# Mutating a minibinder against carbonic anhydrase

The target is carbonic anhydrase: MNLRPFEQIFPTVGERVFVDPAATVIGDVVLGDDVSVWPGTVIRGDVNFIRIGARTNIQDGTIIHVTHDGPYGKPGGFATIIGEDVTIGHGAIVHACVIEDACLIGMGSTVLDGAVVKKNGFVGAGAVIPPGKTVGSGELWLGNPARCVRRLSDKEIEQLYYSAQHYLRLKDRYLASA

The starting minibinder is: MSSFSSSADFKNYLEAIKARRELRKKVNKLKDKKEKRAILNEFMKEFMKFLKEASDDDGLPWLRR

Every structure and every effect on binding described here comes from computation, not from measurement.

## Candidate 1: Y13W/R20D/D58P

Q: What does Y13W/R20D/D58P do to the starting binder?

A: It is predicted to bind far worse. In the binder's first helix, Y13 originally rests on target F78, while R20 forms a salt bridge with target D28 and lies against F49. In the second helix, the backbone of D58 hydrogen-bonds to target T134. The mutant cannot be placed reliably. Charge repulsion at D20 and proline's constraint on the backbone are both plausible causes, but neither is tested alone.

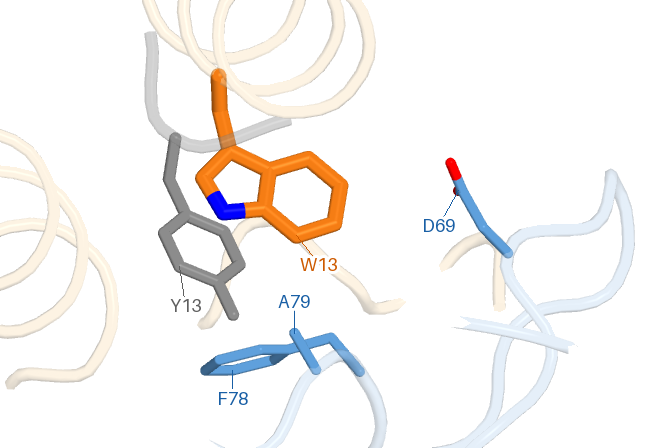
Y13W near target D69, F78 and A79, with the old side chain in gray, the new one in orange and target residues in blue. Each close-up shows one of several predicted models, with close polar atoms joined by dashes; the description keeps to bonds found in a majority of the models.

## Candidate 2: R24Y/N41F/D56I

Q: How does the binder fare with the more hydrophobic R24Y/N41F/D56I?

A: It underperforms badly in silico, with no dependable bound structure. Binder N41 and D56 only graze the target, but R24, in the first helix, lies against target I9, pairs with D28, and hydrogen-bonds to T12 and the F10 backbone. That makes R24Y a natural suspect, though the other mutations may contribute.

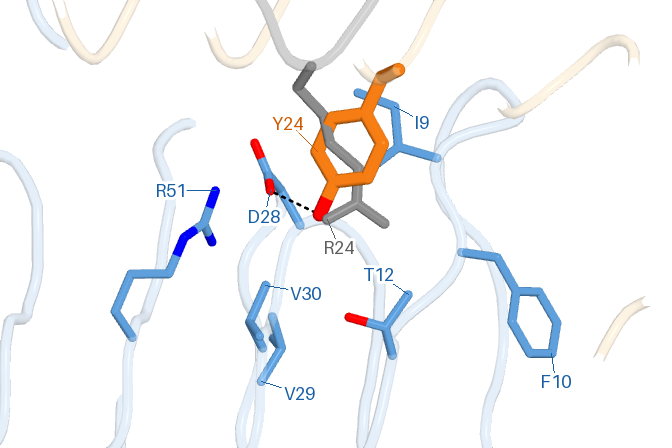
R24Y beside target I9, F10, T12 and D28.

## Candidate 3: R24K

Q: What happens with R24K alone, which keeps the positive charge?

A: Predicted affinity is far lower, and the binder's position becomes uncertain. Lysine ends in a compact amine, whereas arginine's flat guanidinium donates hydrogen bonds in several directions. Charge alone apparently cannot reproduce its fit among target F10, T12 and D28.

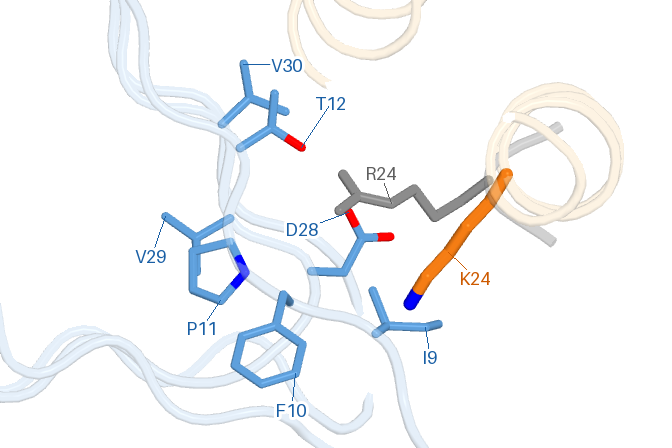
R24K laid onto the earlier design's pose, near target F10, T12 and D28.

## Candidate 4: F47Y

Q: What comes of adding a hydroxyl in the second helix with F47Y?

A: The candidate is predicted to bind much worse. Binder F47 sits against target F49 and I81, and no convincing complex emerges with tyrosine. The hydroxyl may crowd this greasy patch, or be buried there without a hydrogen-bond partner.

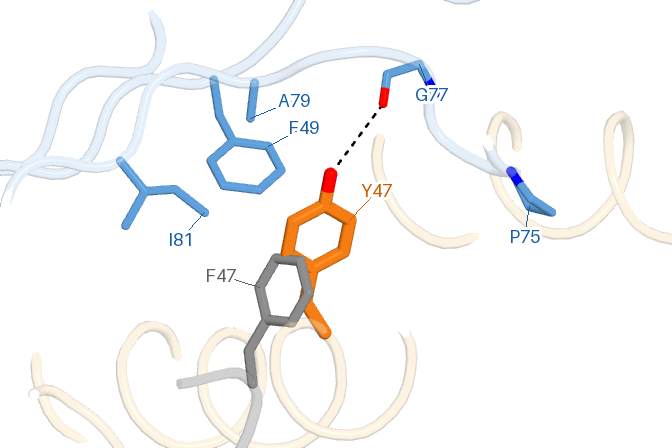
F47Y with target F49, A79 and I81.

## Candidate 5: R20F/R21S/R37F

Q: What is the effect of replacing arginines in both helices with R20F/R21S/R37F?

A: Predicted affinity falls sharply, so the starting design remains the running best. Binder R20, R21 and R37 form salt bridges with target D28, D69 and E15, respectively. None of the replacements can do that, and the mutant has no trustworthy placement. Which loss matters is unresolved.

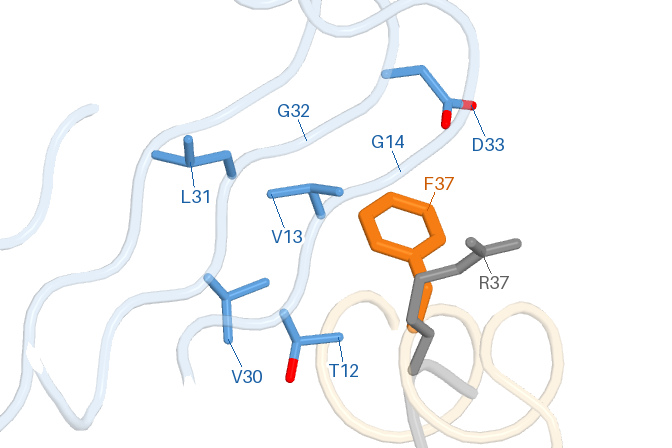
R37F near target T12, G14 and V30.

## Candidate 6: M44F

Q: How does M44F, in the middle of the second helix, compare?

A: It outperforms the start by a wide margin in silico and becomes the running best. Binder M44 touches target F49, R51 and I81. F44 keeps R51 and I81, and the binder shifts: its Y13 gains target G76 and a hydrogen bond to the A79 backbone, its L14 trades target F78 for P75, and its L63 leaves target G114.

The ring acquires no new partner, so the benefit may come from how it fits. A rigid, flat side chain could seat better than flexible methionine against target I81 and R51, repositioning the first helix along the way.

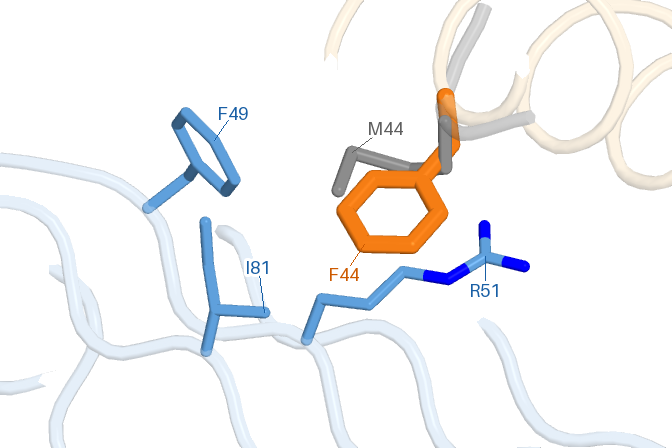
M44F among target F49, R51 and I81.

## Candidate 7: R37F

Q: With M44F carried forward, what does R37F do alone?

A: Predicted affinity is about the same, and the mutation is not kept. Binder R37, in the second helix, lies on target T12 and G14 and forms salt bridges with E15 and D33. F37 gives up the bridges but adds target V13, V30 and G32. The binder shifts, gaining contacts along its second helix and losing some along its first. Packing seems to offset the lost charge pairing.

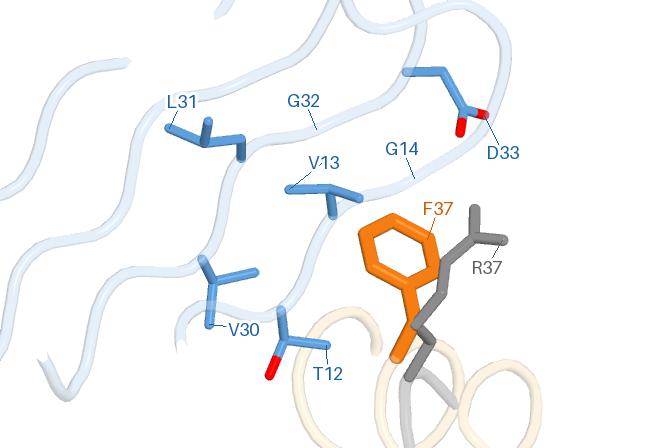
R37F with target T12, V13, G14, V30 and G32.

## Candidate 8: R20E/N28L/S55D

Q: Where does R20E/N28L/S55D land against the running best?

A: Far below it in predicted affinity, with no reliable docking. R20E puts an acid where the binder had paired with acidic target D28. N28L removes a first-helix side chain that hydrogen-bonds to the target Q8 backbone, while binder S55 has no consistent contact to lose. Repulsion from D28 is a reasonable guess, but it is not isolated.

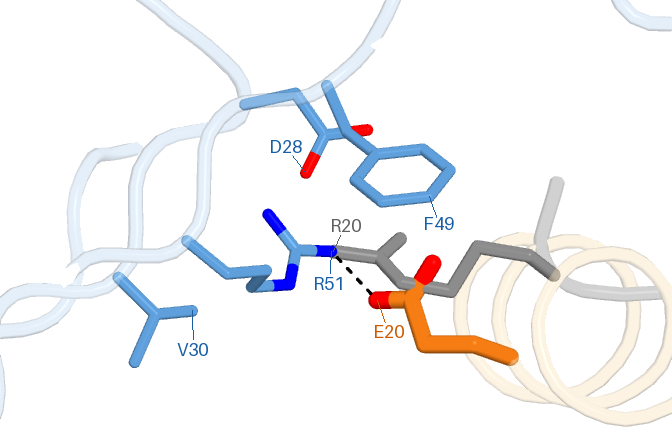
R20E near target D28, F49 and R51.

## Candidate 9: L14H/I17R/M48S

Q: What follows from the more polar L14H/I17R/M48S?

A: The candidate underperforms heavily in silico. In the running best, binder L14 covers target P75 and G76, binder I17 meets target F49 and G76, and binder M48 leans on target I81. The mutant's binding mode is unclear. Polar groups are costly to strip of water, so together these probably suit the largely nonpolar surface poorly.

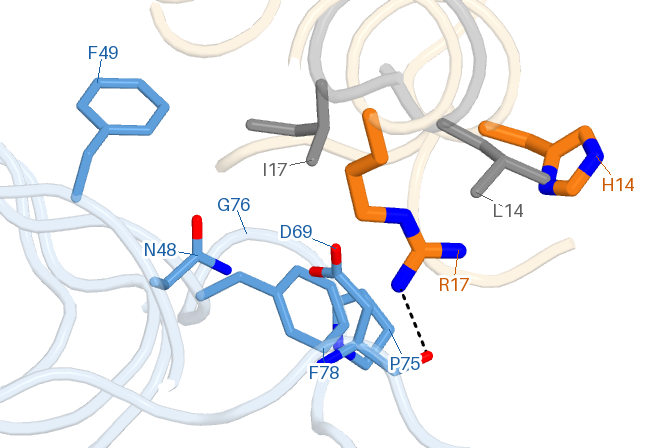
L14H and I17R beside target F49, P75, G76 and F78.

## Candidate 10: R37K

Q: How does the binder respond to R37K?

A: It is predicted to bind far worse. K37 still touches target T12 but loses G14 and the salt bridges to E15 and D33. Elsewhere, binder L14 and L40 lose target G76 and T12, respectively, although binder L63 regains target G114. Phenylalanine at 37 exchanges the bridges for broader packing, whereas lysine appears to get little in return.

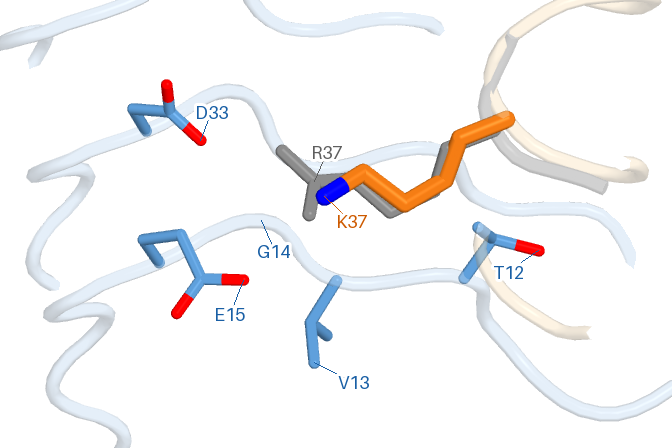
R37K with target T12, G14, E15 and D33.

## Candidate 11: N41D

Q: What does N41D, an amide-to-acid swap in the second helix, change?

A: Predicted affinity hardly moves, and N41 stays. Its hydrogen bond to target R51 becomes a salt bridge with aspartate, but binder R37 loses its hold on target T12, G14 and E15. The gain and the losses may cancel.

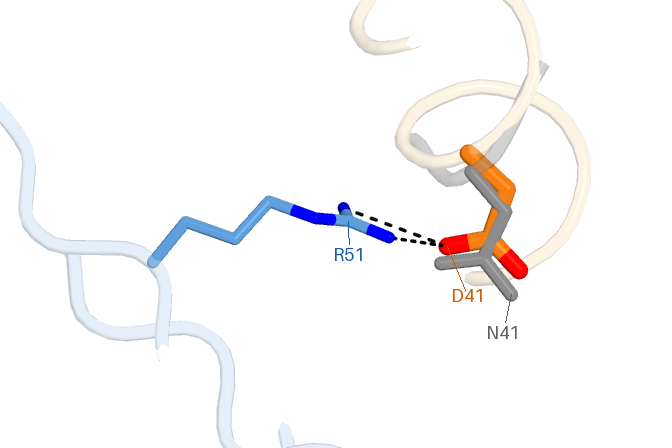
N41D next to target R51.

## Candidate 12: R20K

Q: What about lysine in the first helix, with R20K?

A: Predicted affinity is much lower. Binder R20 both pairs with target D28 and lies on F49, and the lysine version finds no well-defined position. Since the charge is unchanged, the difference probably lies in arginine's reach, flat shape or hydrogen-bond geometry.

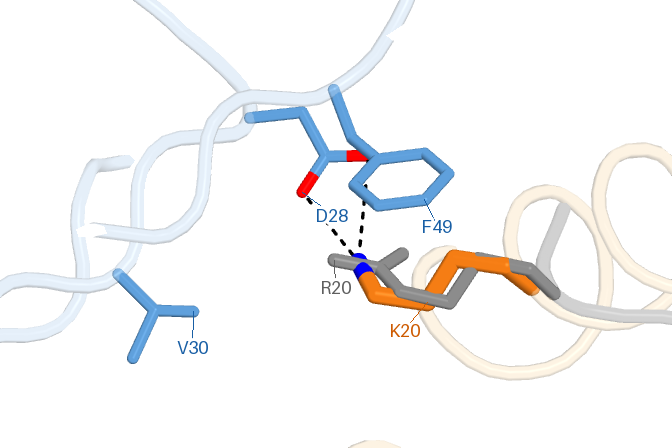
R20K beside target D28, V30 and F49.

## Candidate 13: R24T/F44Y/L60D

Q: How does R24T/F44Y/L60D, spanning both helices and the tail loop, perform?

A: It roughly ties the running best in silico and is not adopted. Binder T24 still touches target I9 and D28, replacing the salt bridge with a hydrogen bond and dropping the bonds to F10 and T12. Binder Y44 keeps target R51 and I81, while D60 gives up target V116 and only brushes G114. Arginine is therefore not indispensable at 24 in this combination, perhaps because threonine preserves the I9 and D28 contacts.

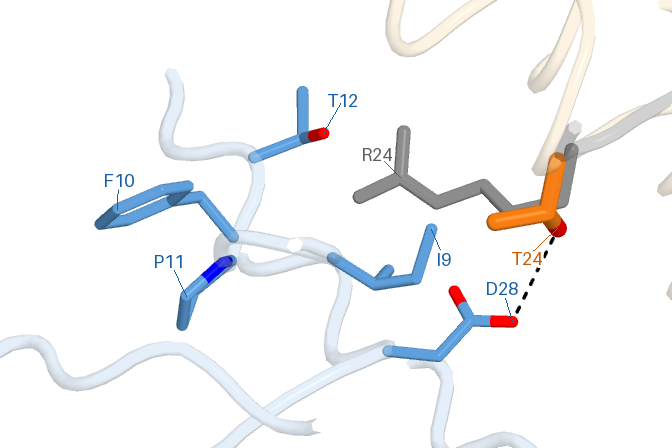
R24T near target I9, F10, T12 and D28.

## Candidate 14: I17L/R20Y/L60A

Q: What is the result of I17L/R20Y/L60A?

A: It is predicted to bind better, and all three mutations join M44F in the running best. Binder L17 keeps isoleucine's contacts with target F49 and G76. Y20 replaces the salt bridge to target D28 with a hydrogen bond and rests against both D28 and F49. A60 merely skims target V116 and T134.

Elsewhere, binder L40 and F44 gain target V30, and R37 hydrogen-bonds to the target V13 backbone. Binder Y13 and L14 lose target G76, and R24 loses its bond to target F10. Tyrosine at 20 may work because, like arginine, it combines a flat surface with a hydrogen-bond donor, but no single mutation can be credited.

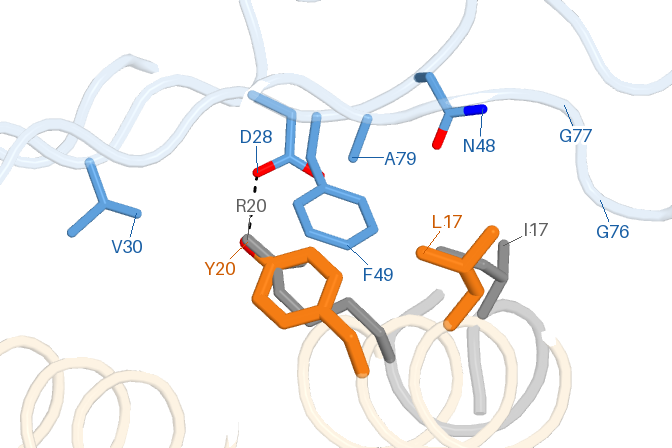
I17L and R20Y with target D28, F49 and G76.

## Candidate 15: R24E

Q: On this new background, what does the charge reversal R24E do?

A: It lowers predicted affinity steeply and leaves the binder's placement in doubt. Binder R24 still lies on target I9 and pairs with D28. Glutamate would likely turn that attraction into repulsion.

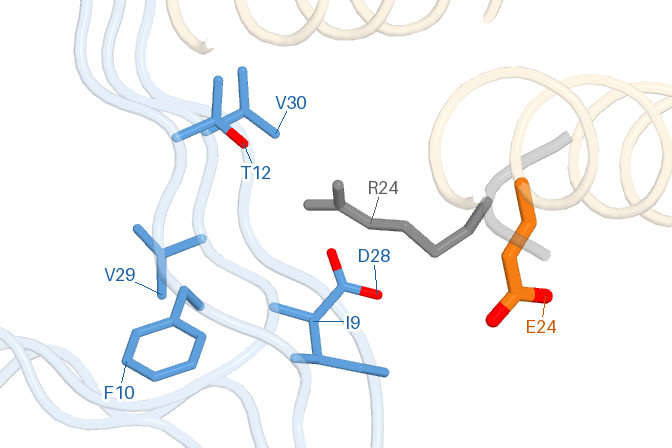
R24E laid onto the earlier design's pose, near target I9, T12 and D28.

## Candidate 16: R24Y/L40N/K52R

Q: How does R24Y/L40N/K52R compare?

A: It strongly underperforms in silico, without a credible complex. Besides removing R24's salt bridge to target D28, it makes binder L40 polar where it covers target T12 and V30. It also alters binder K52, which touches target E100 and bonds through its backbone to K118. Both candidates containing R24Y fare poorly, but each has other mutations that could be responsible.

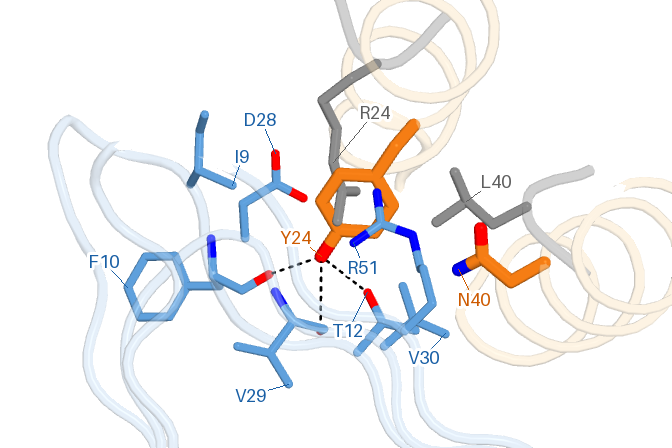
R24Y and L40N among target I9, T12, D28 and V30.

## Candidate 17: R37F

Q: What does R37F do now that I17L/R20Y/L60A is in place?

A: Predicted binding is again essentially unchanged, so R37 stays. The ring spreads across target T12, V13, G14, V30, G32 and D33, but forfeits arginine's salt bridge to E15 and hydrogen bond to V13. Binder N41 also loses its bond to target R51. It looks like another even trade of polar contacts for packing.

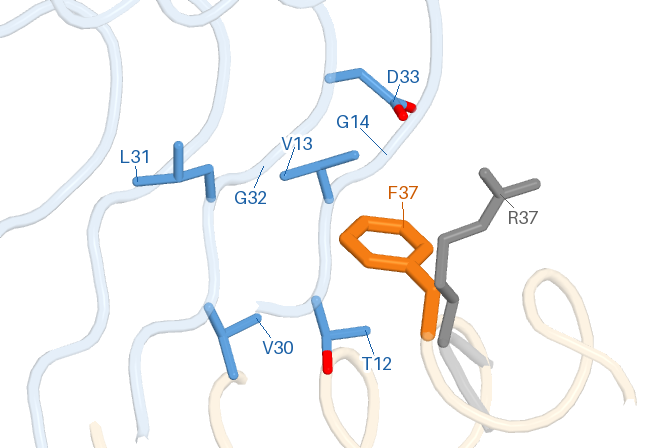
R37F beside target T12, V13, G14, V30, G32 and D33.

## Candidate 18: S3G/S6I/L14Y

Q: What happens with S3G/S6I/L14Y, toward the binder's N-terminus?

A: It performs on a par with the running best in silico and is not carried forward. Binder loop positions 3 and 6 make no lasting target contact before or after. Y14 keeps leucine's contact with target P75 and adds G76, with no evident benefit.

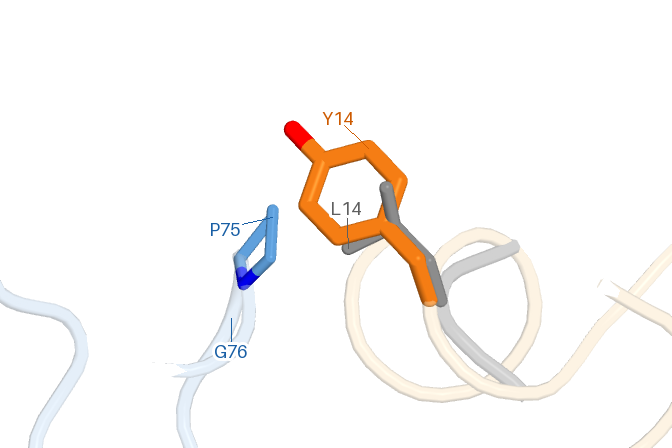
L14Y next to target P75 and G76.

## The final design: I17L/R20Y/M44F/L60A

Candidate 14 is the overall best, with a confidently modelled interface and far higher predicted affinity than the start.

Its sequence is: MSSFSSSADFKNYLEALKAYRELRKKVNKLKDKKEKRAILNEFFKEFMKFLKEASDDDGAPWLRR

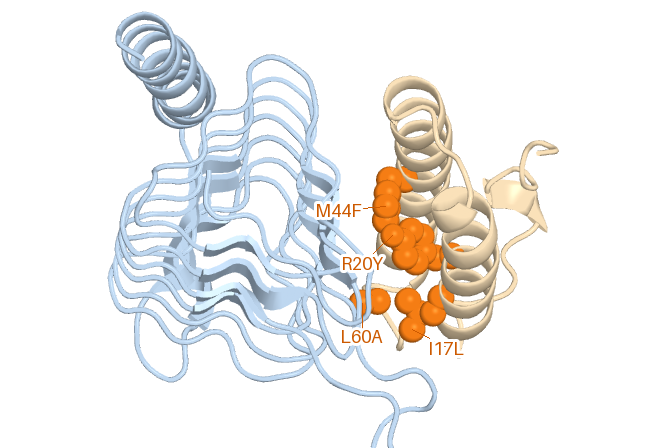
The whole final complex, with the target in pale blue, the binder in pale orange and side chains that differ from the start as orange spheres.

## What this target wants from a binder

The predictions favor aromatic and aliphatic side chains over the target's V30, F49 and I81. Binder F44 is the clearest gain, and it is flanked by L17, L40, F47 and L51. Tyrosine is tolerated at 44 in one combination but is very costly at 47. Binder Y13 and L14 extend the packing to target F78 and P75, and making positions 14, 17 and 48 polar together is disfavored.

Around target D28, the predictions favor side chains that both pack and donate a hydrogen bond: tyrosine or arginine at binder position 20, and arginine at 24, where threonine also passes in combination. Avoid lysine and acids at both. At binder position 37, arginine pairing with target E15 and phenylalanine covering the nearby surface do about equally well, while lysine is again a poor substitute.

At the edge, binder K52, S55 and D56 meet target E100 or K118, and G59 and W62 hold the tail against the target, though their contributions are not isolated. Positions 3, 6 and 60 appear permissive. Overall, the predictions reward shape and hydrogen-bond geometry more than simply conserving charge.